The target was the enamine deaminase RidA (YjgF/YER057c/UK114 family) from Flavobacteriaceae.

Target sequence: MTLKLKNKKIGIKEFIHLIVSILSLNLAFGQNPEESKFKKQNIGGGAEWNYSEAVKISDFSELLFISGQVPITNQGKVPSNIKDQCTVAWSNVEAQLKEADMTLDNLVKVTFFVSDRKYLREVGQLREQNLLNIKPALTIVITGIYNENWLLEIEAIAAK

Starting minibinder sequence: MKIYRDVFFLKTDDPEKAAEEAKEIFRELIREIANALGDPAVEDPEKNQLIPFILPDGILRLVIKSFSPNIFAAQRMLFSEISKNYNE

Modelled complex:
């Protein structure tokens, strides 16, 4: 199969040339994408850490509160293993950010609710893959989760 | 040094083939930018990345990353338009 644009009058190669032309013009005229006034200060934690002891925000215009995301796919299915559940639950957090026109860079705080200590290795891998340069304030607790088939749940707060 | 990243979700009948095509399209974009800017460092995979992952339900998750806000904007423009055809 070949990936296609929604507008079928031009192909992807033509669109790439258009994009590159736009980029070249913006650089020639000293134009850069507008940067947010939002300021996020990471307090504590070393360069190798994927979280902060605290996160201070200022000059933000929007707060996003993301309800606990559970490992349910868009088709209503719950994967049987922890690795897939981690990926699905995290992708559900990413989907909420995307719906709010935000990215992972907007995360301020993330909370992991994990059903058993034996899953902490996979949760740790998820953190390393996604949070290293984000360094949100972080809470992880071992607790029962509303449905016994959900091995984790992820709550988050974002701002911009 | 700030890393710019975004995520896109594609619903497709053949997510493995779509992932391979997305990687090819990303390389083409990056090559064209490098040529237009006269800067072969743009092609360094540590500086500009596309990372595909097929979710358990078959949805293709694409993460784009760049250290350059301008190159990142180009990446987003391309994959935002592609994803619109696959996120209905």
């Amino acid at each position: 199969m070949t990936l296609k644009l929604k507008n079928k009058k031009i192909g992807i190669k033509e669109f790439i040339h258009l994009i590159v032309s736009i980029l070249s013009l913006n650089l020639a005229f000293g134009q850069n994408p507008e940067e947010s006034k939002f300021k996020k200060q990471n307090i504590g934690g070393g360069a190798e850490w994927n979280y902060s002891e605290a996160v201070k925000i200022s000059d933000f215009s929007e707060l996003l509160f993301i309800s606990g995301q559970v490992p349910i796919t868009n088709q209503g299915k719950v994967p049987s293993n922890i690795k897939d559940q981690c990926t699905v639950a995290w992708s559900n957090v990413e989907a909420q950010l995307k719906e709010a026109d935000m990215t992972l860079d907007n995360l301020v705080k993330v909370t992991f609710f994990v059903s058993d200590r034996k899953y902490l290795r996979e949760v740790g891998q998820l953190r390393e893959q996604n949070l290293l340069n984000i360094k949100p304030a972080l809470t992880i607790v071992i607790t029962g989760i509303y449905n016994e088939n959900w091995l984790l749940e992820i709550e988050a707060i974002a701002a911009k | 040094m700030k890393i710019y990243r975004d995520v896109f979700f594609l619903k497709t009948d053949d997510p493995e083939k779509a992932a391979e095509e997305a990687k090819e399209i990303f390389r083409e974009l990056i090559r064209e930018i490098a040529n237009a800017l006269g800067d072969p460092a743009v092609e360094d995979p540590e500086k500009n990345q596309l990372i595909p992952f097929i979710l358990p339900d078959g949805i293709l998750r694409l993460v784009i990353k760049s250290f350059s806000p301008n190159i990142f904007a180009a990446q987003r423009m391309l994959f935002s338009e592609i994803s619109k055809n696959y996120n209905e």

All structures and binding effects described here were predicted by computation, and none was measured.

## Candidate 1: E21P

The predicted interaction between the target and the E21P variant suffered. In the binder's first helix, E21 had packed against target M1, T2 and L3 and hydrogen-bonded to the backbone of the latter two. Proline retained only the L3 packing, as it cannot form those side-chain bonds, and it may also have strained the helix. The starting design remained the parent.

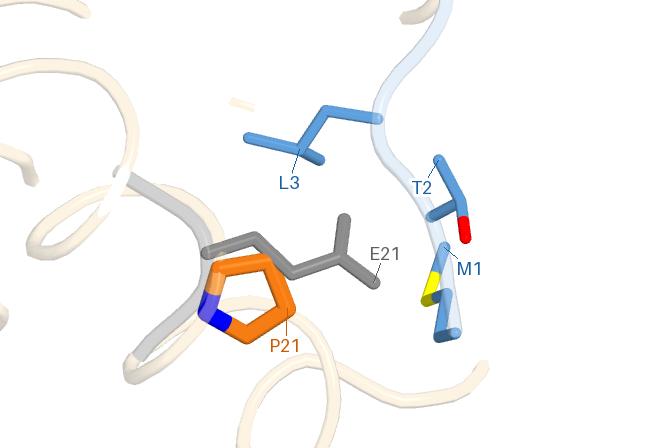
E21P beside target M1, T2 and L3, with the old side chain gray, the new one orange and target residues blue. In every panel, a dashed line is a polar contact in that particular model; the description keeps to bonds found in a majority of the models.

## Candidate 2: A74G

The A74G variant was expected to bind far more weakly than the parent, and could not be placed reliably on the target. A74, in the second helix, had only grazed target I19, so glycine's tendency to loosen helices seemed a likelier cause than lost contact.

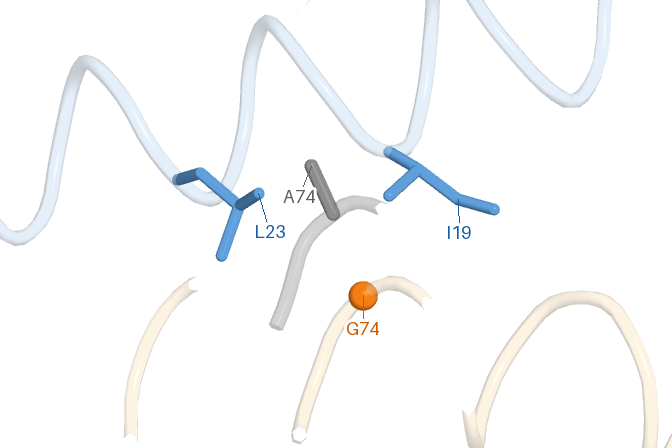
A74G with target I19 and L23.

## Candidate 3: D6N and K17F

Predicted affinity for the D6N/K17F variant fell sharply, and no dependable complex emerged. D6N removed the charge behind a salt bridge from the first strand to target K98. K17F put an aromatic ring where the first helix had scarcely reached target M1. Either could have been responsible.

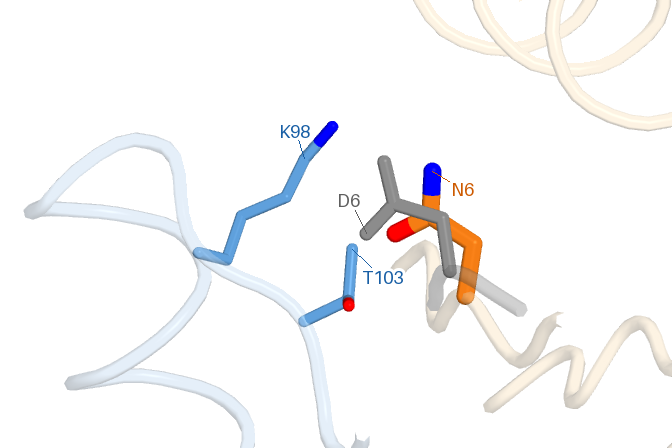
D6N with target K98 and T103.

## Candidate 4: F9Q and E21Y

Together, F9Q and E21Y worsened modelled binding. The F9 ring had lain against helical target residues S91, E94 and A95, whereas the polar glutamine only brushed S91. Y21 packed on target M1 but lacked glutamate's backbone hydrogen bonds. Both sites thus lost contact, and their effects could not be separated.

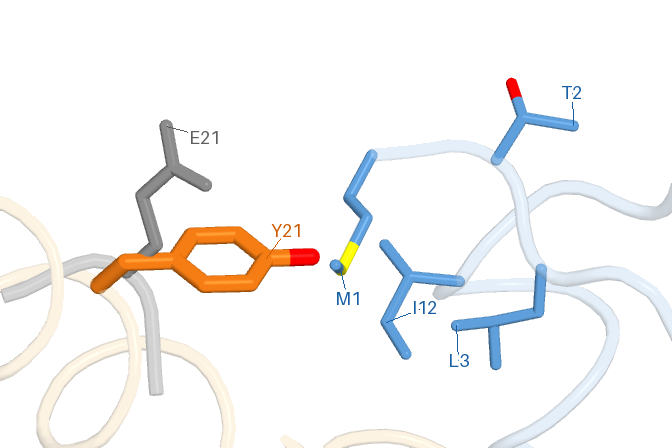
E21Y with target M1, T2, L3 and I12.

## Candidate 5: F8R, K17R and I82K

With F8R, K17R and I82K, the computed interaction suffered severely, leaving the binder's position uncertain. F8R placed a positive charge where the ring had packed on target K98, and I82K put another at a hydrophobic contact with target L3 and I12. Both seemed more disruptive than the conservative K17R near target M1, though none was tested alone.

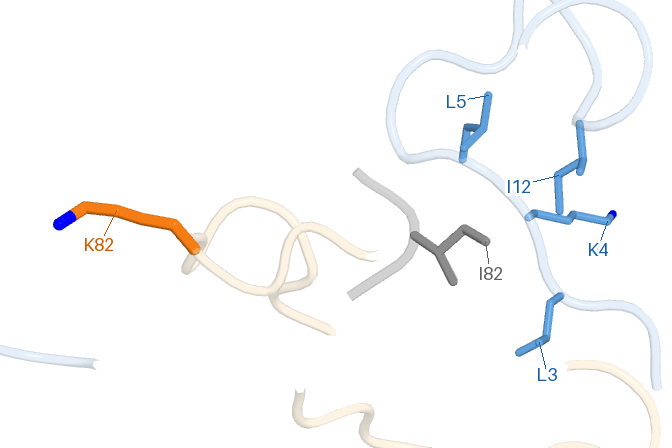
I82K, with the variant overlaid on the earlier design's pose, near target L3, K4, L5 and I12.

## Candidate 6: E28P

Weaker binding than the parent's was predicted for E28P. Glutamate had rested against target I16, while proline made no lasting contact. Binder I25 also left target L3, and binder N70 left target L27 and N32, suggesting that proline had distorted the first helix and shifted the wider interface.

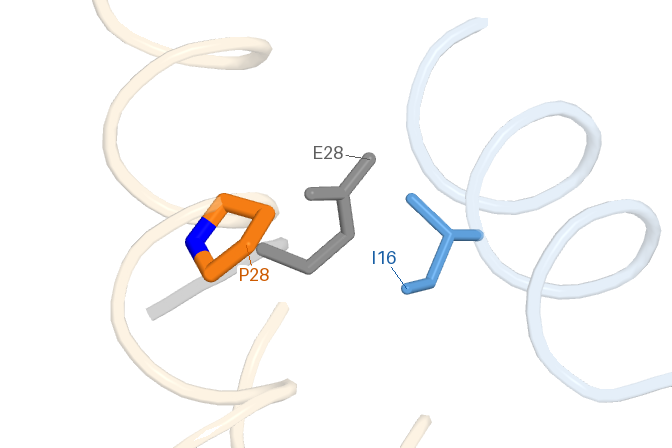
E28P with target I16.

## Candidate 7: I25L and D57N

Predicted affinity went down with I25L and D57N. In the first helix, leucine kept target I12 but lost L3, while the now uncharged loop residue 57 kept target T73 but lost Q75. Even these conservative mutations appeared to loosen the fit, although their individual shares were unknown.

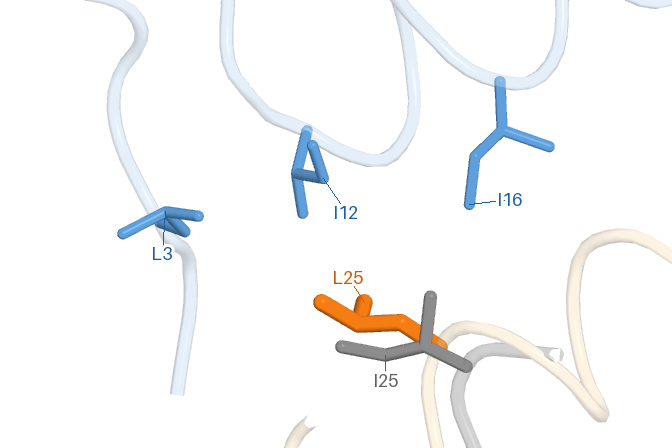
I25L with target L3, I12 and I16.

## Candidate 8: I54T

The mutation I54T improved modelled binding and gave a new parent. Neither isoleucine nor the smaller, polar threonine contacted the target consistently from this second-strand position. Elsewhere, binder M77 gained packing on target I22, while binder Y86 lost a hydrogen bond to the backbone of target K4. The contacts offered no clear explanation, so the benefit was probably indirect.

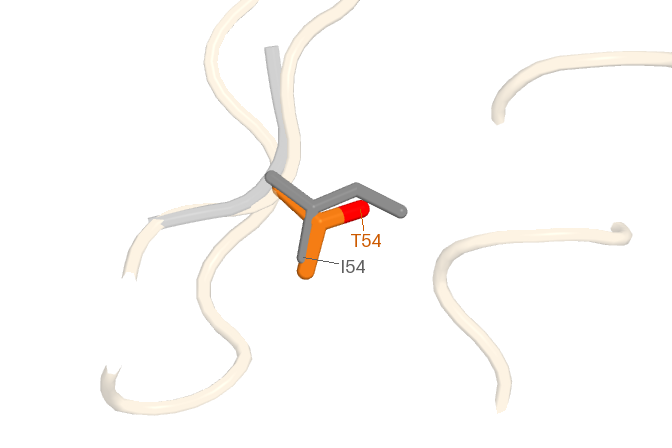
I54T, with no target residue near enough to be drawn.

## Candidate 9: F53V

The predicted interaction suffered with F53V, and the I54T parent was kept. The second-strand ring had packed on target T87, which the shorter valine hardly reached. Binder R61 gained a hydrogen bond to target N130, and binder Y86 lost one to the backbone of target T2. These shifts did not establish whether the T87 contact itself mattered.

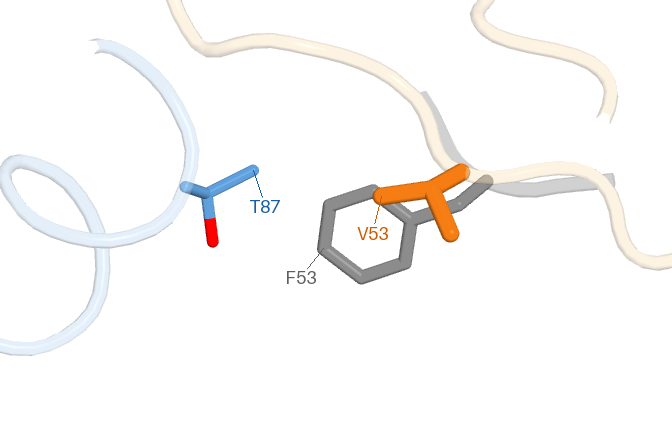
F53V with target T87.

## Candidate 10: I71R

The I71R variant was expected to bind much more weakly than the parent, and yielded no trustworthy pose. I71 had made only marginal contact with target L23. A long, charged side chain may have disturbed hydrophobic packing around the binder's second helix.

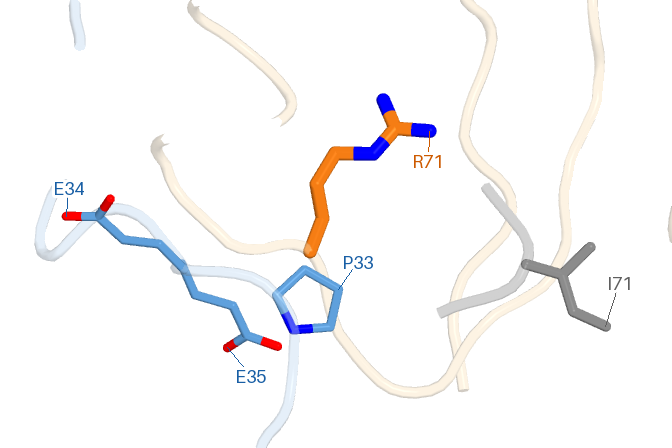
I71R, with the variant overlaid on the earlier design's pose, near target P33, E34 and E35.

## Candidate 11: R5Q and F53Q

Predicted affinity went up with R5Q and F53Q, and both were carried forward. Q5 gave up arginine's salt bridge to target E94, kept its packing on target L104 and added a hydrogen bond from its backbone to target D105. Binder P69 gained target N32 and E34, while binder E21 lost target T2.

Like valine, Q53 scarcely touched target T87, and binder R61 again bonded to target N130. Neither feature could therefore explain the opposite outcomes, and the gain could not be assigned to one mutation.

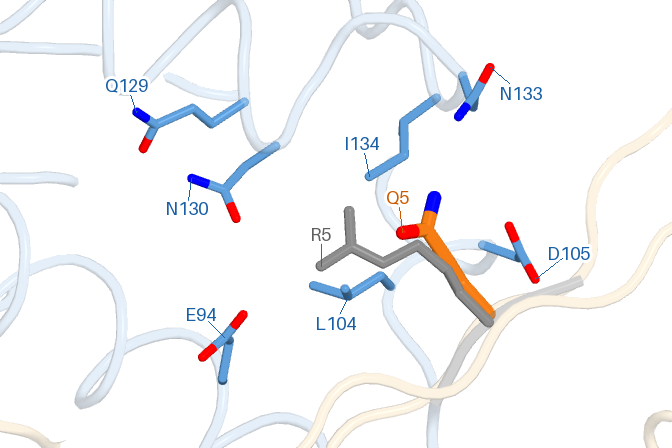
R5Q with target E94, L104, D105, Q129, N130, N133 and I134.

## Candidate 12: I82V

The mutation I82V left modelled binding about the same and was not retained. This second-helix residue exchanged packing on target L3 for packing on M1, while binder P69 and F72 lost contact with target E34. A slightly smaller hydrophobic side chain was apparently tolerated.

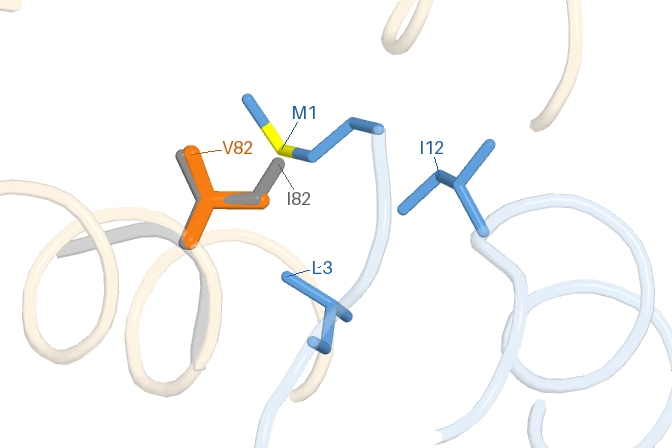
I82V with target M1, L3 and I12.

## Candidate 13: E32T, R61K and E81Q

With E32T, R61K and E81Q, the computed interaction suffered. T32 kept target I16 but exchanged H17 for V20. In the third strand, K61 preserved the salt bridge to target E94 but lost the hydrogen bond to N130, perhaps because lysine offers fewer donors. Q81 kept target F15, exchanged L5 for L3 and bonded to the K4 backbone. The new contacts apparently failed to offset the losses, which included binder F9's packing on target S91.

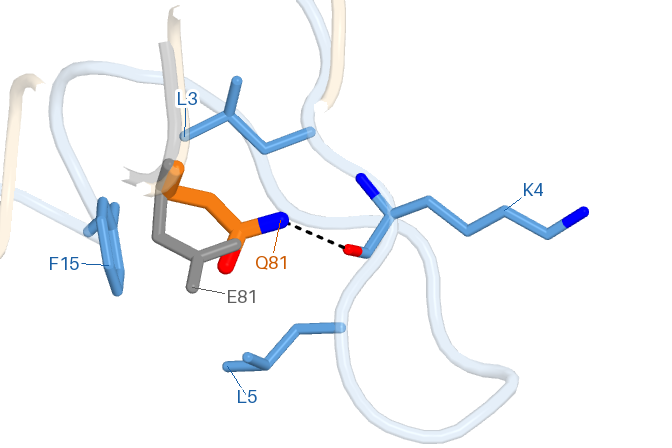
E81Q with target L3, K4, L5 and F15.

## Candidate 14: V7N, L55F and P69L

The V7N/L55F/P69L variant was predicted to bind far more weakly than the parent. N7 kept valine's contacts and added a hydrogen bond to target E94. F55 spread from target S91 onto T87 and V88, and L69 moved from target N32 and E34 to P33 and E35. The mutated sites thus did not explain so large a decline. Lost contacts of binder F9, D57 and F72, with target A95, T73 and E34 respectively, hinted at a poorer overall fit.

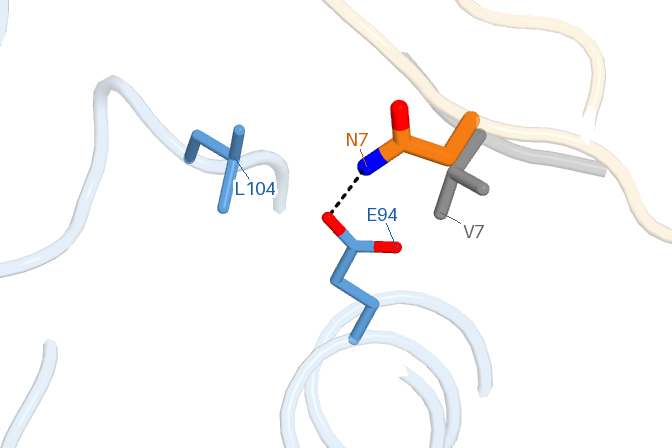
V7N with target E94 and L104.

## Candidate 15: Q5R, E28D and N70L

Predicted affinity stayed about the same with Q5R, E28D and N70L, so the parent stood. The restored arginine lost target L104, kept the bond to D105 and reached the N130 backbone. The shorter D28 traded packing on target K13 and I16 for a salt bridge with K13. L70 added target P33 to its L27 contact. Gains and losses may have cancelled.

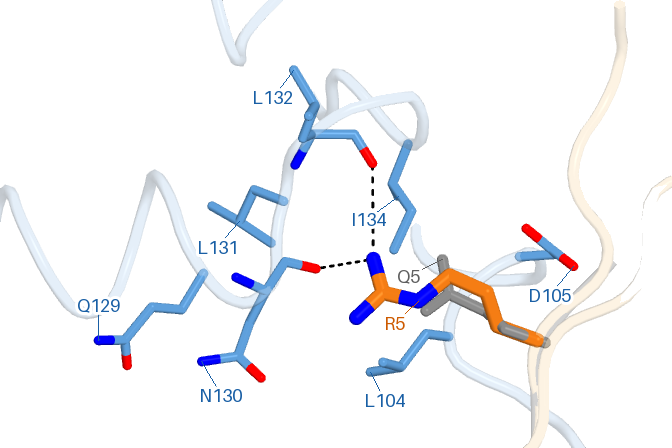
Q5R with target L104, D105, Q129, N130, L131, L132 and I134.

## Candidate 16: I33N, I71V and E81Y

Together, I33N, I71V and E81Y greatly worsened modelled binding, and no credible arrangement was found. I33N made a hydrophobic contact with target L23 polar, I71V shortened a side chain near that same leucine, and E81Y introduced a bulky ring beside target L5 and F15. Poorer packing around L23 was plausible but unproven.

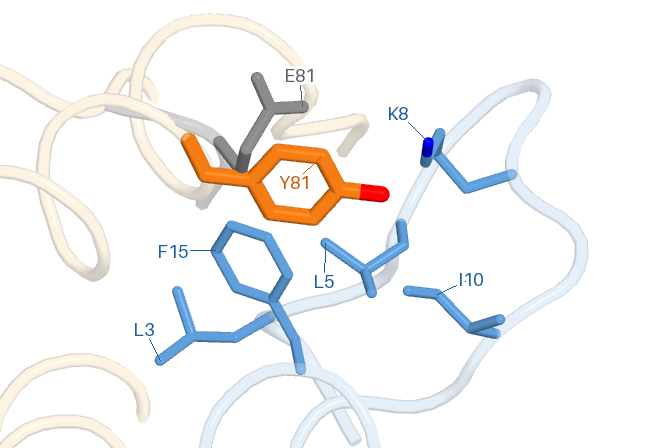
E81Y with target L3, L5, K8, I10 and F15.

## Candidate 17: I3T, I59V and E88Q

The predicted interaction benefited from I3T, I59V and E88Q, and all three were kept. T3 still packed on target N133, whose amide may suit a polar neighbor. V59 largely withdrew from target N74, and the terminal residue 88 made no persistent contact in either form. Binder V7 gained packing on target K98, but the contacts did not reveal which mutation helped.

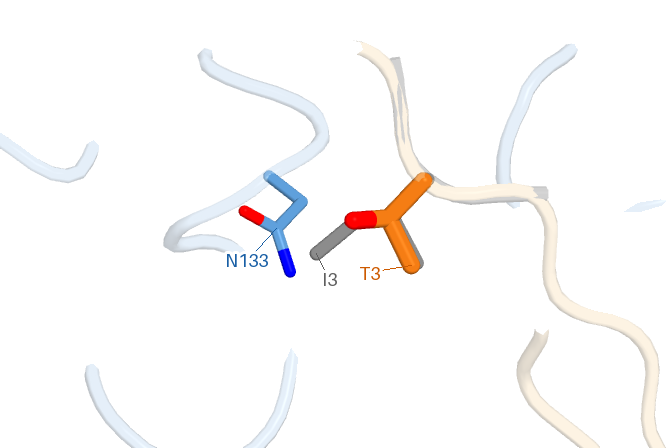
I3T with target N133.

## What the predictions favored

The best design combined I3T, R5Q, F53Q, I54T, I59V and E88Q. Its interface was modelled with confidence, and it was predicted to bind far better than the starting design.

Final sequence: MKTYQDVFFLKTDDPEKAAEEAKEIFRELIREIANALGDPAVEDPEKNQLIPQTLPDGVLRLVIKSFSPNIFAAQRMLFSEISKNYNQ

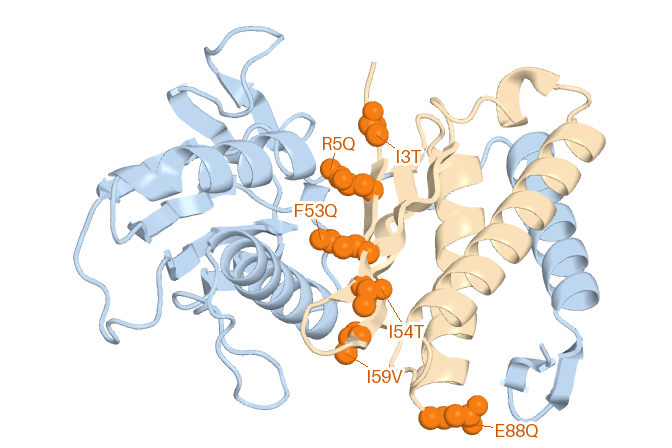
The final complex, with the target pale blue, the binder pale orange and side chains that differ from the start as orange spheres.

The predictions favored preserving two main contact regions. In one, the binder's strands met target S91, E94, A95 and K98, using an acid at position 6, nonpolar or aromatic residues at 7 to 9, leucine at 55 and arginine at 61. In the other, binder I25, I33, L37, M77 and L78 supplied hydrophobic packing against the target helix spanning I12 to L27, flanked by binder E28 and E32. Many of these preferences were inferred from retained contacts or combined mutations.

Predicted gains came with smaller or uncharged replacements at positions of limited contact and with glutamine at 5, although only I54T was isolated. The predictions argued against proline at 21 or 28, glycine at 74, valine at 53 and arginine at 71, and less certainly against polar residues at 9 or 33 and a charge at 82.